Interviewer: The target is a DUF7344 domain-containing protein from Halobacteria: MSDSTSRNDESLADSRSASASRLDSLFDVLTDQRRRFAIRCLIEYDTPMTLADLADEVAVREEERPLSEIPAEDVMQVYLSLYHAHIPKLVDVGVADYSQEQDLVYFEESQRIERILDALPADE

The starting minibinder is: SEEELRKIFRYLAQILLAIYRELPPGSEISDEDLDQLVDLFVKAGMDKDEAMAYFREQVEKKRN

Predicted structure:
Amino acid sequence: MSDSTSRNDESLADSRSASASRLDSLFDVLTDQRRRFAIRCLIEYDTPMTLADLADEVAVREEERPLSEIPAEDVMQVYLSLYHAHIPKLVDVGVADYSQEQDLVYFEESQRIERILDALPADE
Amino acid sequence: SEEELRKIFRYLAQILLAIYRELPPGSEISDEDLDQLVDLFVKAGMDKDEAMAYFREQVEKKRN
Repeated sequence: MSDSTSRNDESLADSRSASASRLDSLFDVLTDQRRRFAIRCLIEYDTPMTLADLADEVAVREEERPLSEIPAEDVMQVYLSLYHAHIPKLVDVGVADYSQEQDLVYFEESQRIERILDALPADE
Repeated sequence: SEEELRKIFRYLAQILLAIYRELPPGSEISDEDLDQLVDLFVKAGMDKDEAMAYFREQVEKKRN
């Protein structure tokens, strides 16, 4: 069961989480379906890619229908989640980089992560 | 349902295993990482002794 209760135990968290293994970091990144779709898009389209275009492509993959059939507010929700949560996490672990001035996302590690994703069940 | 949870844990275990297989040759898996892998496979329905044996074999392959 995932524990959503985060305590402000900074002093303890600082001493216990001084380093996380590469395996833990990649696992955390890849457990979220939206992040997996985003990574797939970044691989497929050869970065850089605008965050707005990325949100469009992720929404299409999530809804499995053409962009014209997806409510604009649903696409905006995808964009906001990418901007506030998912892209920052990808940047923190070194999988991607983000230029806020240009609103561009760059993918930094394509072949290893692509092989990982390809090993997963297709109906992920 | 119990079956749906088992499928979720199976998918998580497959993610972790796929990452492990992509680590560089000579990489070592920590006891904590091994415990996590075993736990996910057990939650997915695998016998604990079988899971332990399976992952010991995988670690040996990685070391050569």

Designer: All structures and binding outcomes here are computed rather than measured.

Interviewer: Binder A18, in helix 1, rests against target I116. Does A18->L improve binding?

Designer: No, predicted binding is worse, with no reliable pose. Leucine may be too bulky for that space.

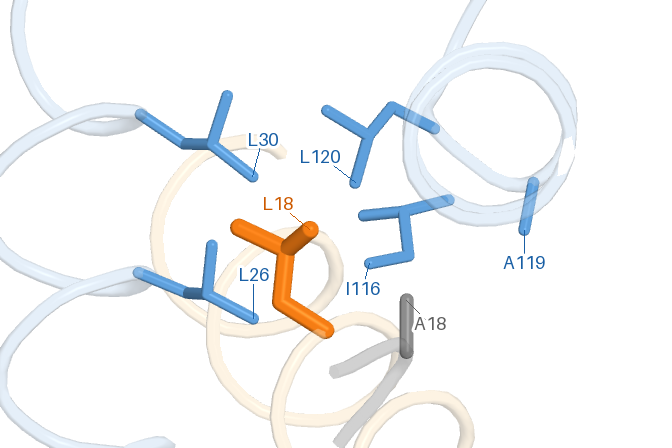
A18->L overlaid on the baseline pose near target I116 and L120, with the old side chain gray, the new orange and target residues blue. Dashes in these pictures mark polar contacts in a single prediction; some don't hold up in repeat predictions, and the text doesn't count them.

Interviewer: Binder I15, in helix 1, contacts target F27, L30 and L120. Imagine changing only I15->Y. How would affinity compare?

Designer: Predicted affinity is lower than the baseline's, and the placement is uncertain. A large ring with a hydroxyl probably fits this hydrophobic patch poorly.

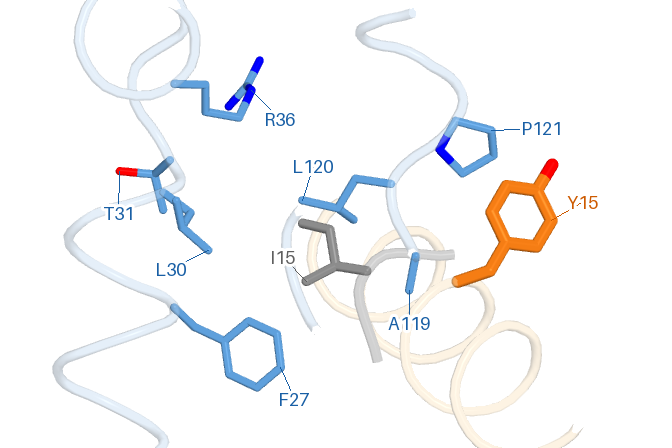
I15->Y with target F27, L30 and L120.

Interviewer: Next door, binder L16 lies against target L23 and F27. Is L16->P a gain or a loss?

Designer: A predicted loss, with no clear pose. Proline lacks the backbone hydrogen that a helix needs and likely distorts helix 1.

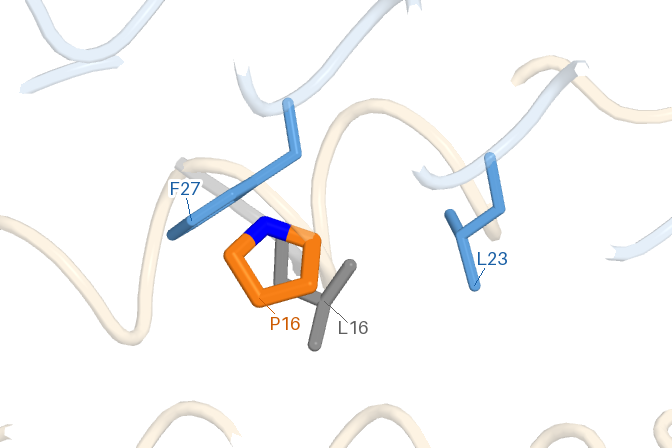
L16->P beside target L23 and F27.

Interviewer: Binder Y11, in helix 1, touches target R36, L120 and P121 and hydrogen-bonds to that arginine. Does Y11->E improve binding?

Designer: No, modelled binding worsens, and no dependable pose emerges. Glutamate could pair with arginine, but the target's nearby acidic tail may repel it.

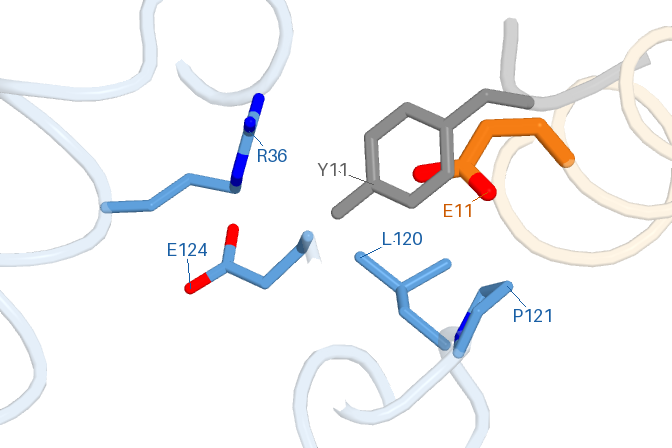
Y11->E overlaid on the baseline pose near target R36, P121 and E124.

Interviewer: Binder E22, in helix 1, meets target R112 and I116 and forms a salt bridge with target R115. How would affinity compare with E22->K alone?

Designer: It is predicted to be lower, with the pose unresolved. Placing a positive charge beside two arginines probably turns attraction into repulsion.

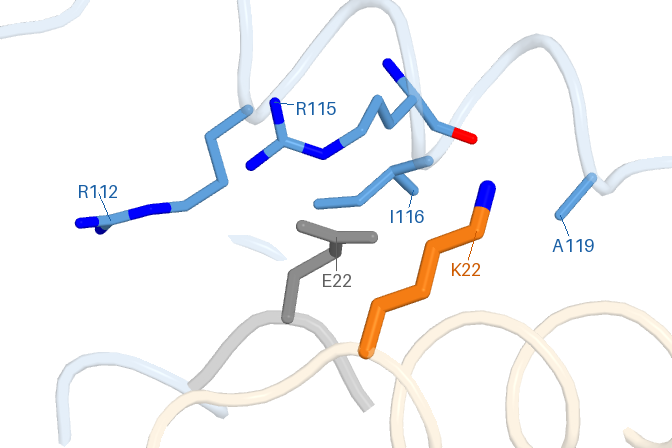
E22->K overlaid on the baseline pose near target R112 and R115.

Interviewer: Back at binder L16, against target L23 and F27, is L16->V a gain or a loss?

Designer: A computed loss, without a trustworthy pose. Valine is hydrophobic too, but its shorter reach and weaker preference for helices may count against it.

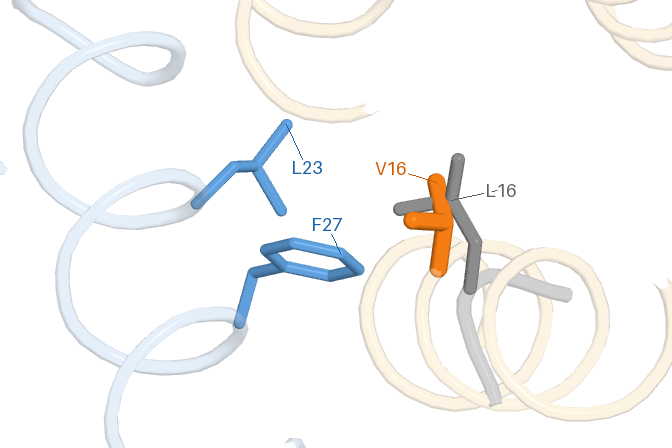
L16->V beside target L23 and F27.

Interviewer: Binder Q36, in helix 2, only grazes target D24 and F27. Does Q36->F help?

Designer: No, predicted binding is worse, and the new contacts are uncertain. A bulky nonpolar ring may be unwelcome beside the charged aspartate.

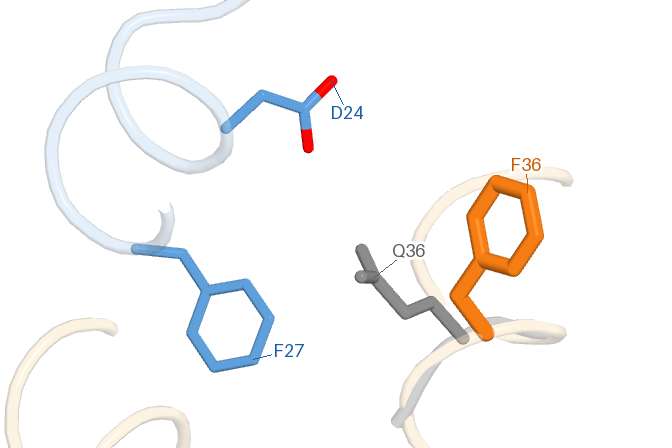
Q36->F overlaid on the baseline pose near target D24 and F27.

Interviewer: Binder D33, in helix 2, sits close to another negative charge, target D24. Suppose the only mutation is D33->I. How does affinity compare?

Designer: Predicted affinity is roughly unchanged. Isoleucine removes the like-charge pairing and contacts target A20 and L23, so the contacts don't explain the lack of gain. The baseline keeps D33.

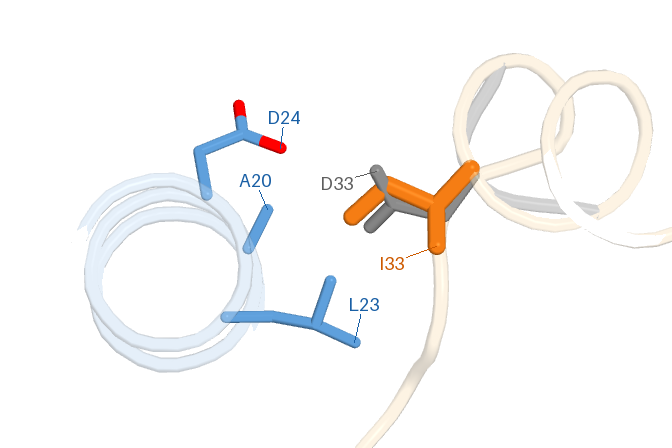
D33->I near target A20, L23 and D24, with the baseline overlaid on the mutant's pose.

Interviewer: Returning to binder Y11, which contacts target R36, L120 and P121, is Y11->Q a gain or a loss?

Designer: Seemingly a wash in the predictions, so tyrosine stays. Glutamine only brushes target R36. That suggests the ring is dispensable here, and that glutamate's trouble is its charge.

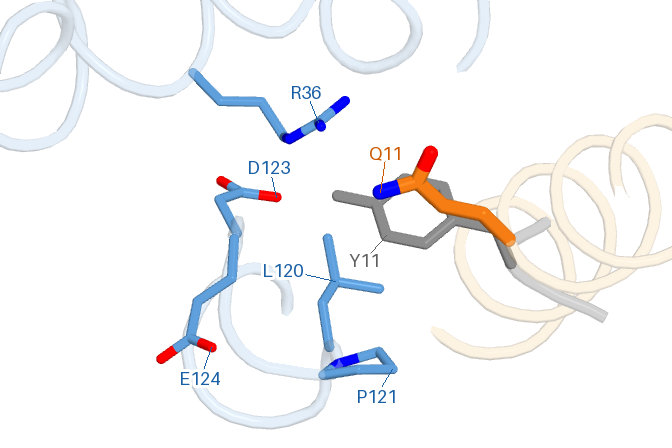
Y11->Q with target R36, L120 and P121.

Interviewer: Does A18->F, at the binder alanine facing target I116, improve binding?

Designer: No, it is expected to bind worse and has no convincing pose. Together with leucine, it suggests there is little room here.

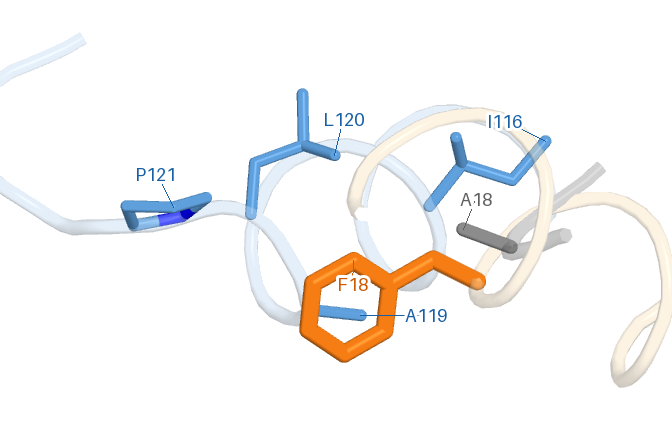
A18->F overlaid on the baseline pose near target I116, A119 and L120.

Interviewer: Binder I19, in helix 1, nestles among target L23, L26, F27, L30 and I116. Imagine I19->M alone. What happens to affinity?

Designer: Modelled affinity falls, and the pose is unreliable. Long, flexible methionine probably fills this hydrophobic pocket less snugly than branched isoleucine.

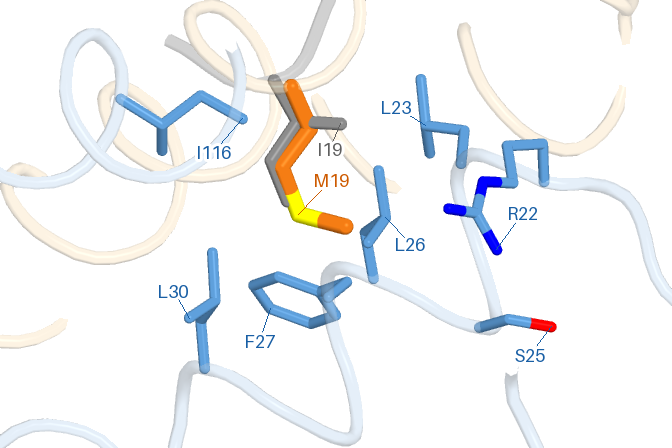
I19->M overlaid on the baseline pose among target L23, L26, F27, L30 and I116.

Interviewer: Binder L12, in helix 1, touches target F27 and T31. Is L12->N a gain or a loss?

Designer: A predicted gain, and this mutant becomes the baseline. Asparagine keeps the contact with target F27 but loses T31. Elsewhere, binder Y11 gains a hydrogen bond to the backbone of target P121, and binder Q36 settles against target F27. The benefit may come from this reseating more than from asparagine's own contact.

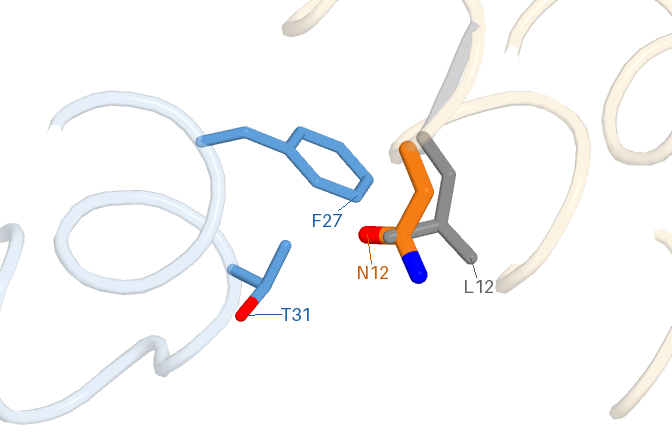
L12->N beside target F27 and T31.

Interviewer: Binder Y11 now has that backbone bond and still touches target R36, L120 and P121. Does Y11->E improve binding on this baseline?

Designer: No, predicted binding again worsens, with no settled pose. Charged glutamate cannot donate that hydrogen bond, and repulsion from the target's acidic tail remains plausible.

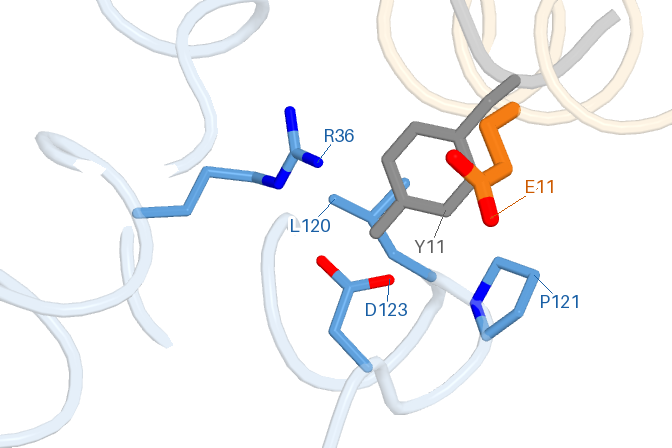
Y11->E with target R36, P121 and D123.

Interviewer: Binder P24, in the loop after helix 1, makes no lasting target contact. With only P24->F changed, how would affinity compare?

Designer: Predicted affinity is higher, so F24 joins N12 in the baseline. The ring lies against target R16 and S19. Binder L23 gains contacts with target L26 and R112, while binder D33 leaves target L23 and D24 for a salt bridge with target R16. Binder Q36 loses its packing against target F27, but the extended interface and better charge pairing probably outweigh that.

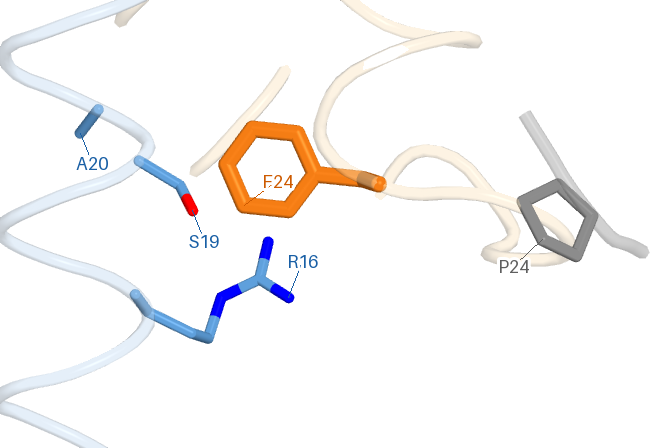
P24->F near target R16, S19 and A20, with the earlier binder overlaid on the mutant's pose.

Interviewer: With binder D33 now paired with target R16, is D33->Y a gain or a loss?

Designer: A computed loss. Tyrosine merely skims target A20, and the salt bridge is gone. Binder F24 also loses target R16, and binder L40 loses target L23 and D24. Aspartate seems to matter once it has a partner, which would explain why isoleucine is tolerated on the earlier baseline.

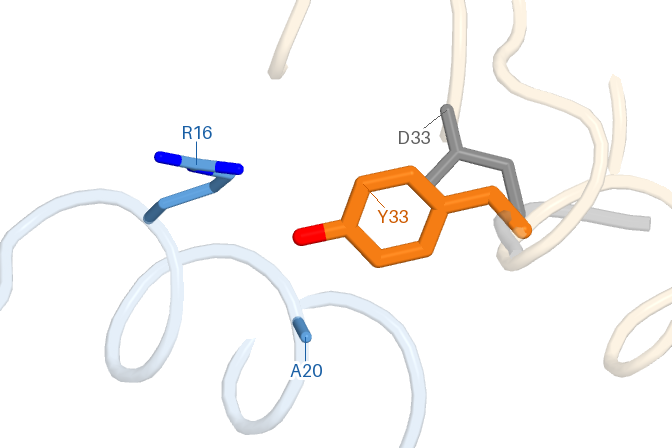
D33->Y beside target R16 and A20.

Interviewer: Binder F41, in helix 2, makes only glancing contact with target F27. Does F41->A improve binding?

Designer: Yes, predicted binding improves, and A41 is carried forward. Alanine has no consistent target contact, and binder L16 loses its contact with target L23, so the contacts don't explain the gain. Perhaps removing the ring lets the helices settle differently.

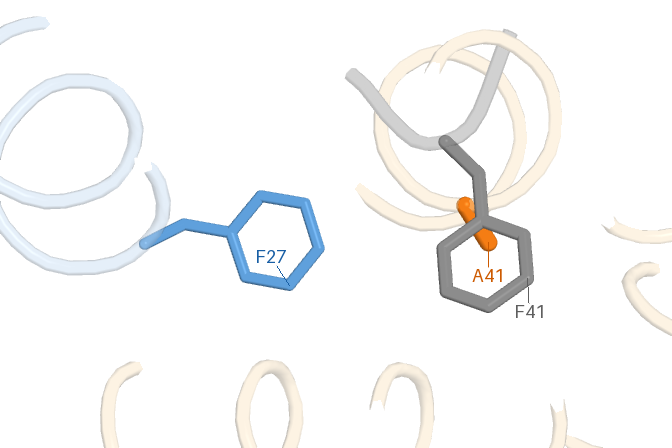
F41->A beside target F27.

Interviewer: Binder S30, in the loop, lightly touches target R16. Imagine S30->T as the only difference. How would affinity compare?

Designer: Predicted affinity is comparable, and serine stays. Threonine makes no persistent target contact, so this conservative swap probably matters little to the interface.

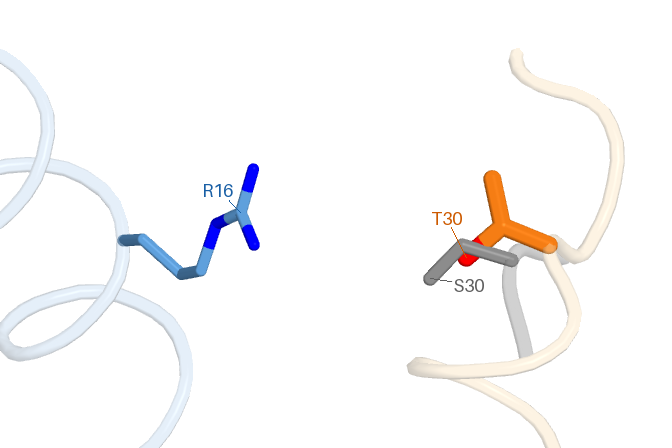
S30->T beside target R16.

Interviewer: Which design comes out best overall?

Designer: The one combining L12->N, P24->F and F41->A. It is predicted to bind far better than the start, with a confidently modelled interface: SEEELRKIFRYNAQILLAIYRELFPGSEISDEDLDQLVDLAVKAGMDKDEAMAYFREQVEKKRN

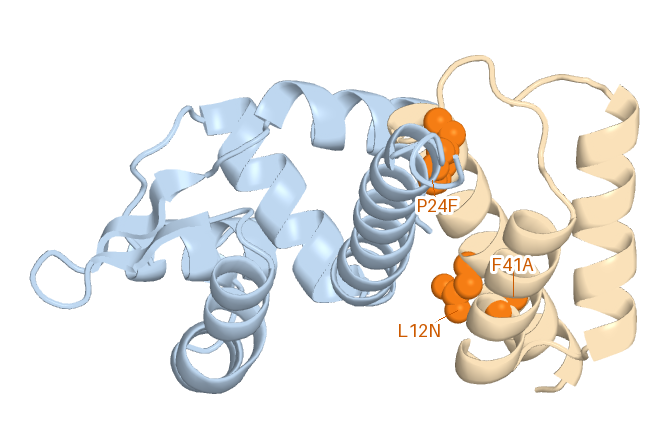
The final complex, with the target pale blue, the binder pale orange and the side chains from L12->N, P24->F and F41->A as orange spheres.

Interviewer: What does this target want from a binder?

Designer: The predictions favor a hydrophobic face on helix 1, where binder I15, L16 and I19 together cover target L23, L26, F27, L30, I116 and L120. Binder L23, L37, L40 and A44 add further packing. Around that core, they favor acidic residues at binder 22 and 33, paired with target R115 and R16 respectively, and phenylalanine at binder 24 against target R16 and S19.

They also prefer asparagine to leucine at binder 12, and alanine to phenylalanine at 41. Binder 11 suits an uncharged polar side chain: tyrosine, or glutamine at least in the starting design.

On the binder, the predictions argue against bulk at 18, tyrosine at 15, proline or valine at 16, methionine at 19 and phenylalanine at 36. They also disfavor glutamate at 11, lysine at 22, and trading the salt bridge at 33 for tyrosine.